# Designing a minibinder for a Pseudomonas NYN domain protein

The target is an NYN domain-containing protein from an unclassified Pseudomonas.

Target sequence: MGVFHQIREVFFRPSLKEISQRGELVFASAYAIERGDSRQQQFQQILRNLGFTVKLKPYIQRSDGSAKGDWDVGITIDVLDAAPKVDEIVLASGDGDFDLLLEKVRECYGVHTRVYGAPGLTAHALIRAADEYVVIEDGLLLR

Starting binder: RKILIIIFFDEDVMKKLIKRLKKKGISSKEEIVRRPREAFTKKLEQEGVSEEERIIAAMILIAFLAFVVYLLEEEEEEEEEEEEQ

Here is the predicted structure of the unmutated complex.
Amino acid sequence: MGVFHQIREVFFRPSLKEISQRGELVFASAYAIERGDSRQQQFQQILRNLGFTVKLKPYIQRSDGSAKGDWDVGITIDVLDAAPKVDEIVLASGDGDFDLLLEKVRECYGVHTRVYGAPGLTAHALIRAADEYVVIEDGLLLR
Amino acid sequence: RKILIIIFFDEDVMKKLIKRLKKKGISSKEEIVRRPREAFTKKLEQEGVSEEERIIAAMILIAFLAFVVYLLEEEEEEEEEEEEQ
């Protein structure tokens, strides 16, 4: 009985049914690097239960120990493909490498951009590029 | 209205968050889940927040917490393996 069950029991469980009853259309994707362990599979299942499409790349360790850059291009391609078809892009990431992407979609397609990120862990360039910045959790970082 | 939601939580960034929480004495998985629940409840009660915004915020918060918990459990397993050696 892991803490994942507590997360599901304690928090509101949003559903696509509620959104579709309001006439809104949401496309949701979560990008991850897969290491193949069972705990990661539980995490991925939580994301799918929320309505996210989970996109996975295998872990490829470079000499510096990172899975460097594997999703940056993929996310950029997916966002650029979707930008002409949506009114708003919501990005939950602190990675500053997406600042130019947000600038591009705003300028070229008039898309409203919103970033969710932890305070102090979200690049200033990303915050500046977005139309809105929403702090994920002041409570986690205390005060 | 059509909305695209993208989630990508960089492990290095999330590990920095976990280090900050531990410096403040917050390392219990239950406490980590409890705190955002209280903040999420307050956000649901704010005036001017549409139901759509509330649902999106909830989805993102749950995904974020699940990833934090996953990283904490991975750390606990690594520590146990080192102690057994």

Every structure and outcome here is a computed prediction, with nothing measured in a lab.

## L21I and E53L

How do L21I and E53L affect predicted binding? They don't, really, so the starting design remains the template, the best design so far on which each variant is built. Binder residue 21 shifts from target L140 to L142. L53 gives up a salt bridge with target R114, which suggests that this charge pair is dispensable.

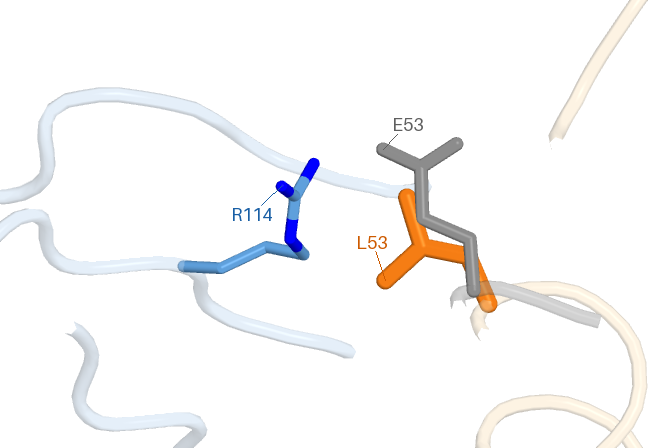
E53L beside target R114, with the old side chain gray, the new one orange and target residues blue. Only one of the repeated predictions is pictured each time, with dashes for its possible hydrogen bonds; the discussion ignores those that don't recur across predictions.

## K2R and I62F

Is the K2R, I62F variant predicted to outperform the template? No, they perform alike. R2, in the binder's opening strand, keeps its backbone hydrogen bonds with target D87 and E88. In the long final helix, F62 keeps target L50 and trades F11 for V10 and F12, one greasy contact for another.

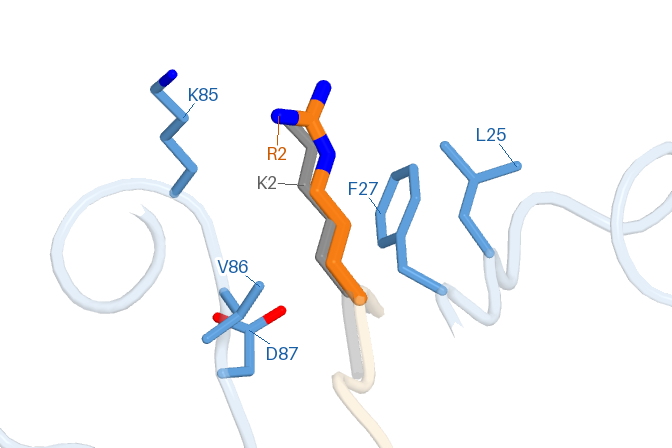
K2R with target L25, F27, K85, V86 and D87.

## I7P, R35H, Y70H and E74M

Were the binder to carry I7P, R35H, Y70H and E74M, how would it fare? Likely worse than the template. I7 makes backbone hydrogen bonds with target S29 and Y31, and these vanish with proline, which has no amide hydrogen and suits strands poorly. That is a plausible cause, though not an isolated one. H35 loses target L142, H70 stays against R39 and Q40, and M74 removes a like-charge pairing with D37.

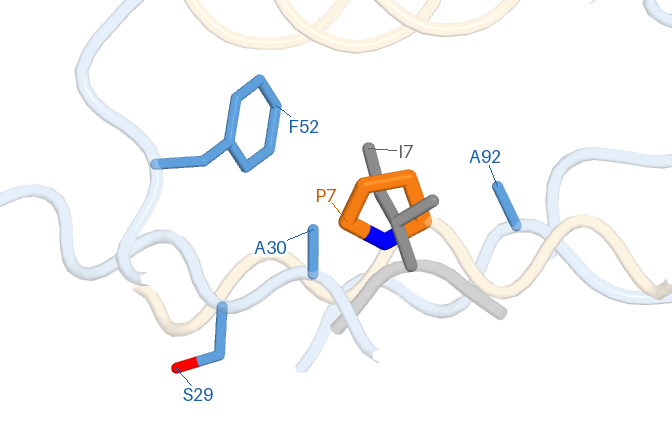
I7P with target S29, A30, F52 and A92.

## I7M and E53D

What do I7M and E53D do to predicted binding? They improve it, and this variant becomes the template. M7 preserves the backbone bonds to target S29 and Y31 and the contacts with A30 and F52, while also reaching A92. The shorter D53 keeps the salt bridge with target R114. Flexible methionine may fill its space better without disturbing the strand, but the two replacements share the credit.

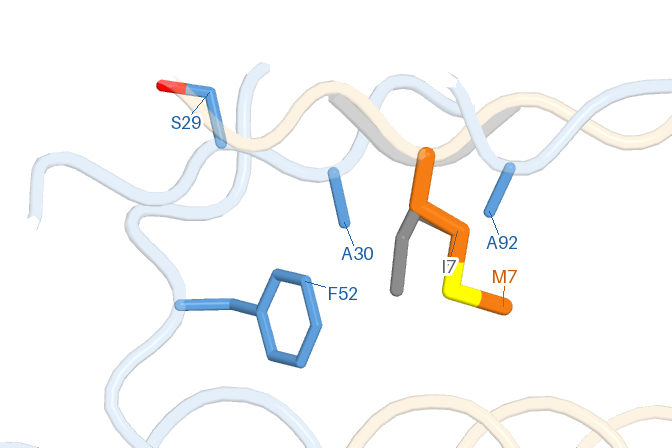
I7M with target S29, A30, F52 and A92.

## K2V, I6V, F8E and R37A

Does a variant with K2V, I6V, F8E and R37A beat the template? No, the predictions are level. Binder E8 loses the aromatic contacts with target Y31 and W71 and sits near the like-charged D72, but hydrogen-bonds to S93. V2 and V6 retain their backbone pairing, and A37 still touches target F11. The intact strand may be what absorbs these changes.

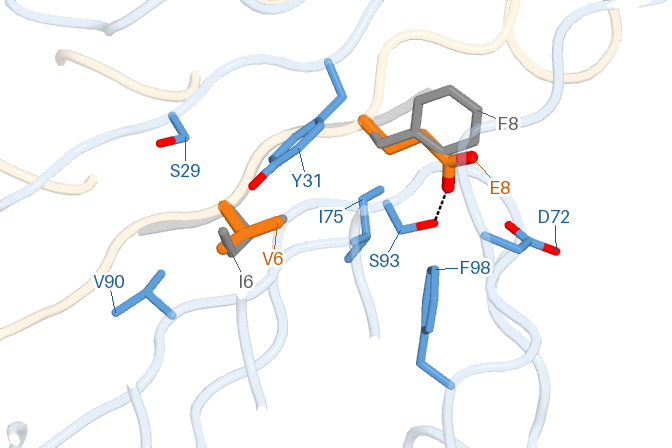
F8E and I6V with target Y31, D72, I75, V90 and S93.

## L4Y, I6V, V13P and F67Y

How would the binder fare with L4Y, I6V, V13P and F67Y? Likely on par with the template. Y4 stays among target F27, V79 and I89, and adds hydrogen bonds to S29 and Y31. Meanwhile V6 loses target V79, P13 only grazes L121, and Y67 keeps F43. Gains and losses may cancel.

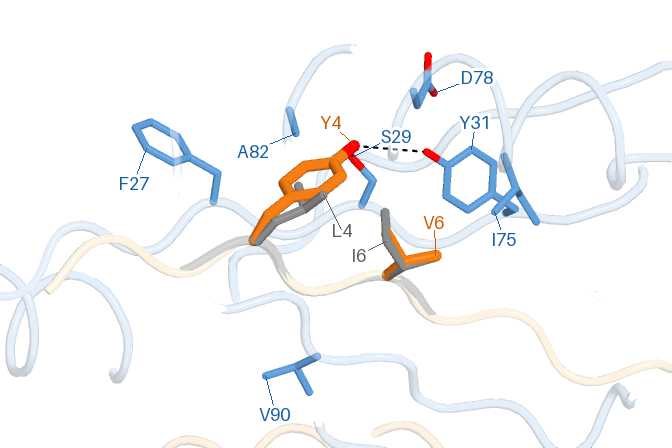
L4Y and I6V with target F27, S29, Y31, A82 and V90.

## I26T, K43F, E52F and Y70K

How is predicted binding affected by I26T, K43F, E52F and Y70K? Negatively. Binder F52 gives up a salt bridge with target R22 for hydrophobic contacts with I19 and V26. K70 keeps tyrosine's neighbors and hydrogen-bonds to target Q40, but puts a positive charge near R39, which may be unwelcome. Binder positions 26 and 43 have little contact either way, and no single cause stands out.

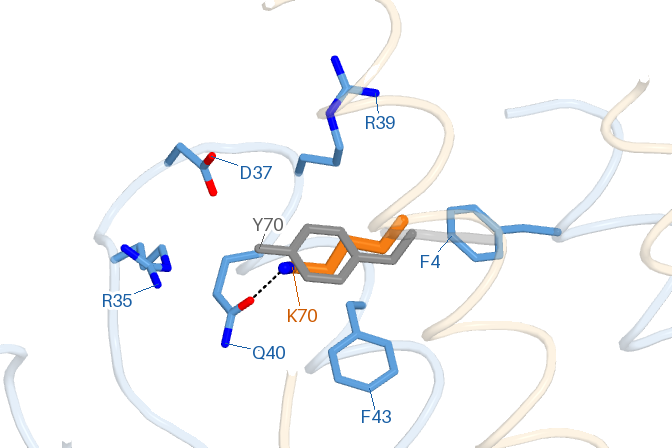
Y70K with target F4, D37, R39, Q40 and F43.

## A39S, E51Q, I56V and F64M

Is the A39S, E51Q, I56V, F64M variant expected to bind better than the template? No, about equally. Q51 turns the salt bridge with target R22 into a hydrogen bond, V56 loses I19, and M64 keeps I136 but not A118. S39 just brushes target L140. These helix contacts appear forgiving.

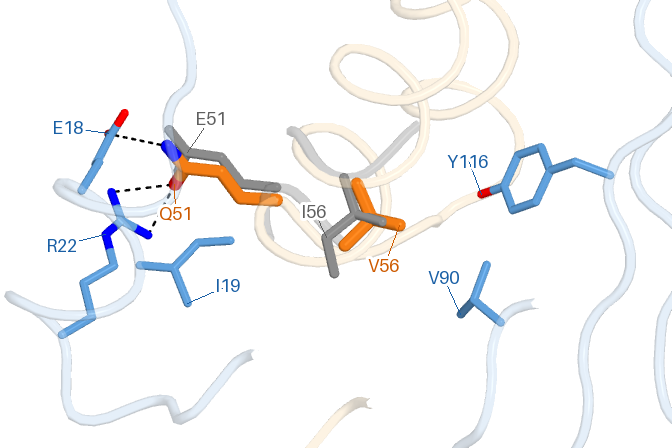
E51Q and I56V with target E18, I19, R22, V90 and Y116.

## K43R and F67I

Where would K43R and F67I leave the binder? Probably level with the template. R43 gains a hydrogen bond to the backbone of target V135, without evident benefit. I67 rests against target F43 as phenylalanine does, so that contact seems not to need a ring.

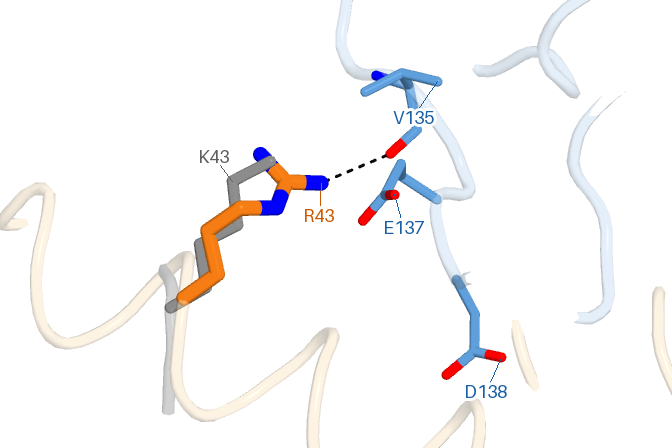
K43R with target V135, E137 and D138.

## I3S, D10S, L44R and L65I

What happens to predicted binding with I3S, D10S, L44R and L65I? It weakens. S3 keeps the strand's backbone bonds and hydrogen-bonds to target E88, but loses the hydrophobic contact with V26. S10 loses target K68, while R44 and I65 drop already faint contacts. A small polar residue may suit this part of the strand poorly, though the other replacements could contribute.

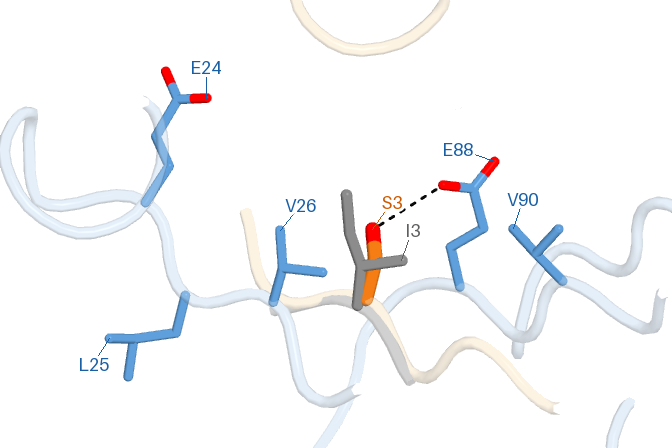
I3S with target E24, L25, V26, E88 and V90.

## I3F, P36Y, F40L and V69N

Does the I3F, P36Y, F40L, V69N variant outperform the template? No, they are predicted to perform alike. F3 loses target V26 and the backbone bonds to L25 and F27, and N69 leaves V3 and F4. Y36 finds target D138, while L40 trades V134, I136 and E137 for F11. The contacts don't explain why these losses cost so little.

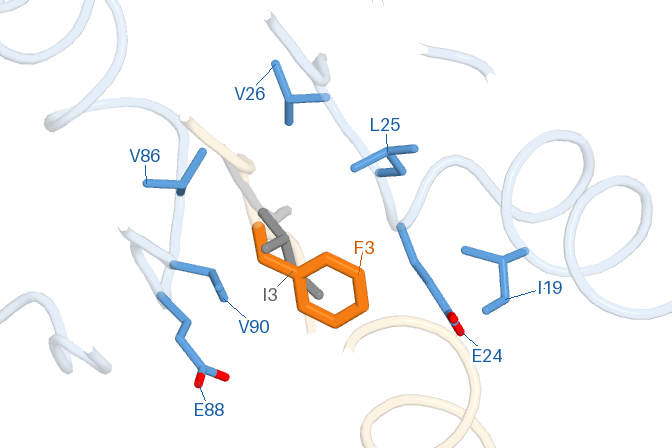
I3F with target E24, L25, V26, E88 and V90.

## I5A, E11L, E51D and I60A

Were the binder to carry I5A, E11L, E51D and I60A, how would it compare? Likely far worse than the template. A5 keeps its backbone bonds but loses target V26, F52 and V90, and A60 loses A92. L11 forfeits a salt bridge with target R35, while D51 keeps the one with R22. Shrinking both isoleucines probably leaves a hollow where the binder's strand and long helix meet the target, though neither change is tried alone.

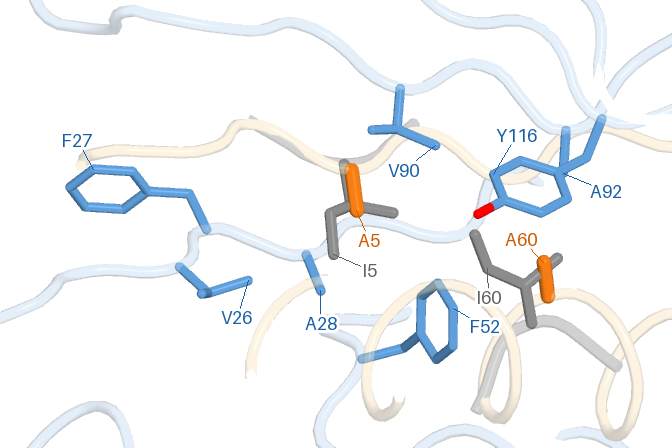
I5A and I60A with target V26, A28, F52, V90, A92 and Y116.

## K2E, L4V, V69T and E74A

How do K2E, L4V, V69T and E74A affect predicted binding? Hardly at all. E2 loses side-chain contact with target L25 and V86, and V4 trades V79, V86 and I89 for V26 and A82. Both keep their backbone bonds, which may matter more here. T69 leaves target V3 and F4, and A74 removes a negative charge near D37.

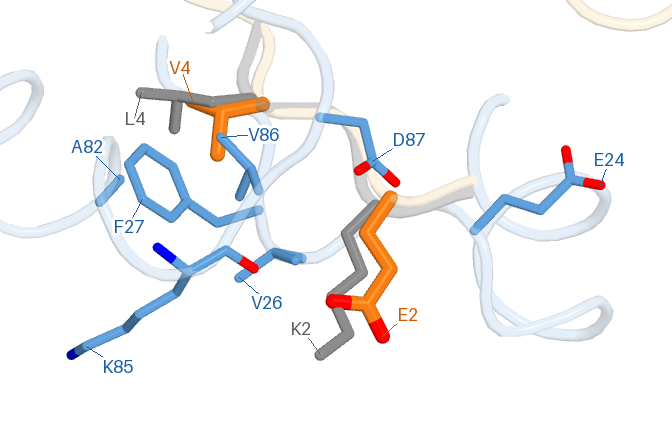
L4V and K2E with target V26, F27, A82, V86 and D87.

## F8W, K43A, F64Q and L65E

Is a variant with F8W, K43A, F64Q and L65E predicted to surpass the template? No, it only matches it. The larger W8 keeps target Y31, W71 and I75 and spreads to A32, I33 and D70. Polar Q64 largely lets go of target A118 and I136, possibly offsetting that gain. Binder positions 43 and 65 remain marginal.

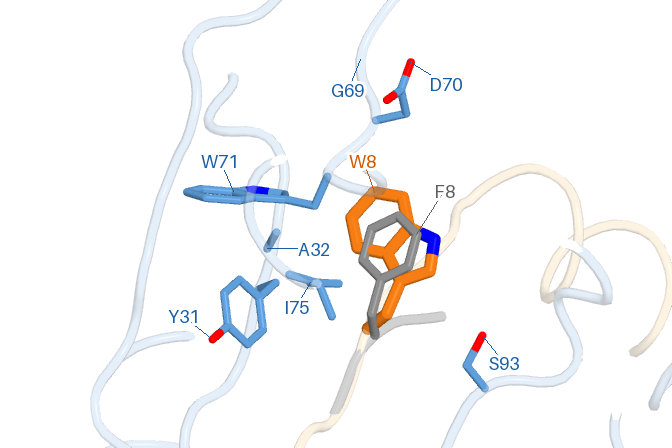
F8W with target Y31, A32, D70, W71, I75 and S93.

## K29P, A39S, I55R and F67H

How would the binder fare with K29P, A39S, I55R and F67H? Likely better, and this variant becomes the template. R55 keeps target E18 and I19 and extends to R22. Its long, charged side chain may suit this partly polar patch, despite R22's like charge. P29 and H67 preserve contacts with target V3 and F43 respectively, and S39 skims D138. The contacts don't reveal which replacement is responsible.

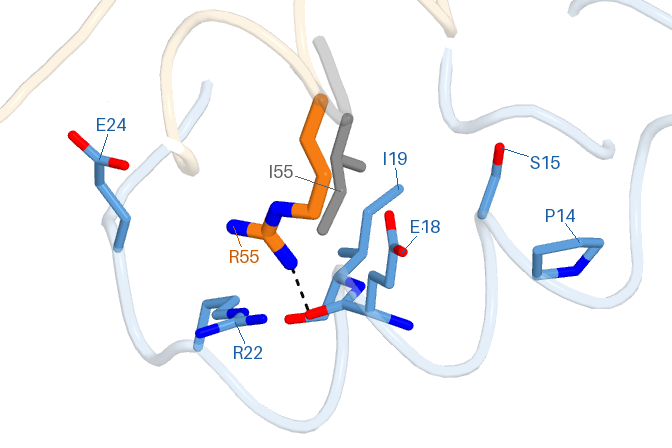
I55R with target E18, I19, R22 and E24.

## E51P and E73Q

What is the predicted effect of E51P and E73Q on binding? Essentially none. P51 abandons the salt bridge with target R22, and Q73 loses the one with R39 while still touching it and F4. These charge pairs seem to add little, perhaps because water competes for them.

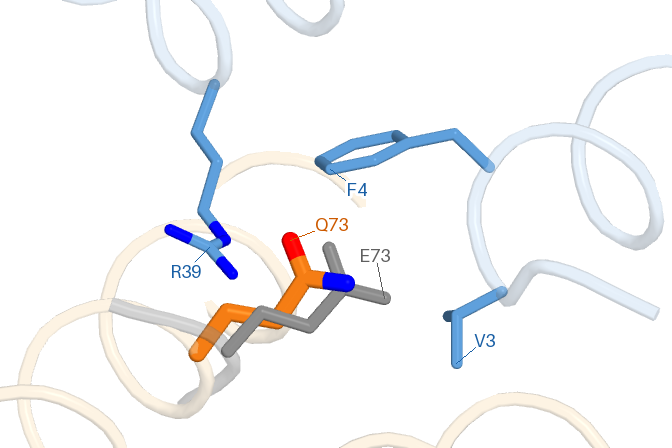
E73Q with target V3, F4 and R39.

## F8L, V13F, R37Y and I60R

Does the F8L, V13F, R37Y, I60R variant outperform the template? No, it is predicted to do far worse. Its placement is too uncertain to read new contacts. In the template, F8 meets target Y31, W71 and I75, V13 meets L121, R37 meets F11 and D138, and I60 lies against Y116. Forcing a charge into that last hydrophobic spot is a reasonable suspect, especially as positions 8, 13 and 37 tolerate other changes, but this remains an inference.

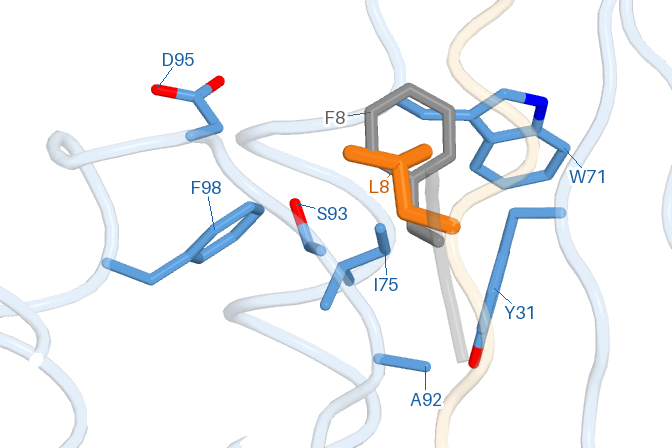
F8L with target Y31, W71, I75, A92 and S93.

## R35K and R37I

Where would R35K and R37I put the binder? Likely on par with the template. K35 loses target G139 and L140, and I37 loses F11 and the salt bridge with D138. A new salt bridge between binder R55 and target E18 may compensate, or the two arginines may simply matter little.

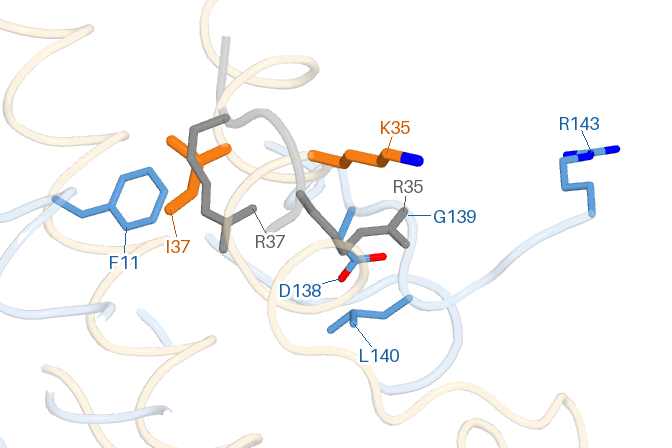
R35K and R37I with target F11, D138, G139 and L140.

## I3V and V13Y

How is predicted binding affected by I3V and V13Y? It isn't, really. V3 loses target V26 but stays hydrophobic and keeps its backbone pairing. Y13 keeps target L121, reaches G94 and hydrogen-bonds to the backbone of A118, with no net gain.

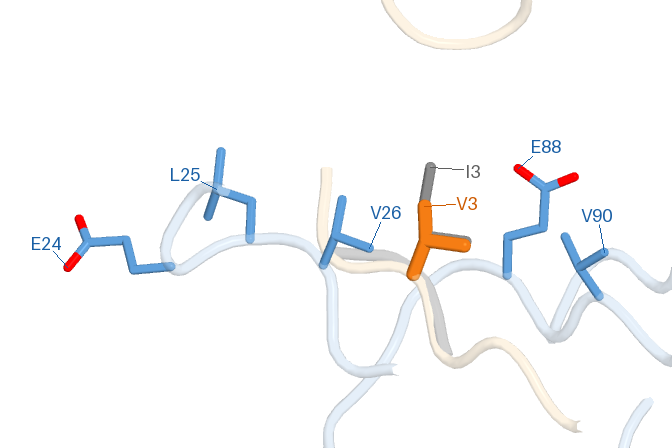
I3V with target E24, L25, V26, E88 and V90.

## What the predictions favor

The best design carries I7M, E53D, K29P, A39S, I55R and F67H. It is predicted to bind better than the start, with a confidently modelled interface.

Final binder: RKILIIMFFDEDVMKKLIKRLKKKGISSPEEIVRRPRESFTKKLEQEGVSEEDRRIAAMILIAFLAHVVYLLEEEEEEEEEEEEQ

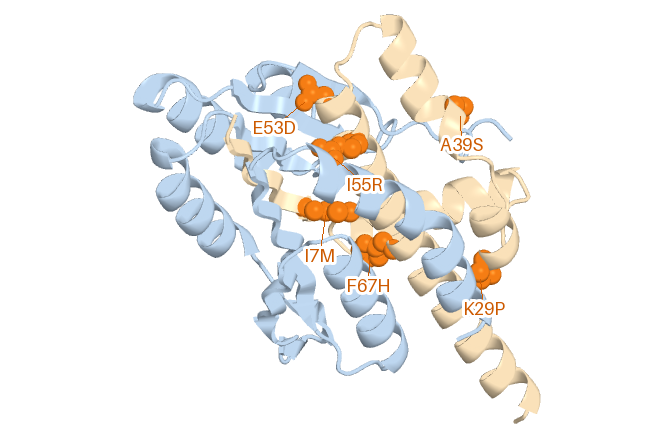
The final complex, with the target pale blue, the binder pale orange and side chains that differ from the start as orange spheres.

Above all, the predictions favor a strand at binder positions 2 to 8 that pairs with target L25 to Y31 on one side and D87 to A92 on the other. Its center appears to want substantial hydrophobic side chains: isoleucine at 5, against target V26, A28 and V90, and methionine at 7, against A30, F52 and A92. Position 3 accepts hydrophobic residues of various sizes, while 2, 4 and 8 are more permissive.

The binder's long helix supplies the other main surface. Here the predictions favor isoleucine at 60 against target Y116, tyrosine at 70 beside R39, Q40 and F43, and hydrophobic residues at 59, 62 and 66. The best design also has arginine at 55 near target E18, whereas salt bridges from binder positions 51, 53 and 73 look optional.

The changes to avoid are proline at 7, serine at 3, alanine at 5, alanine or arginine at 60, and histidine or lysine at 70. Each appears only alongside other replacements, so these are cautions drawn from weaker predicted variants, with no individual cause established.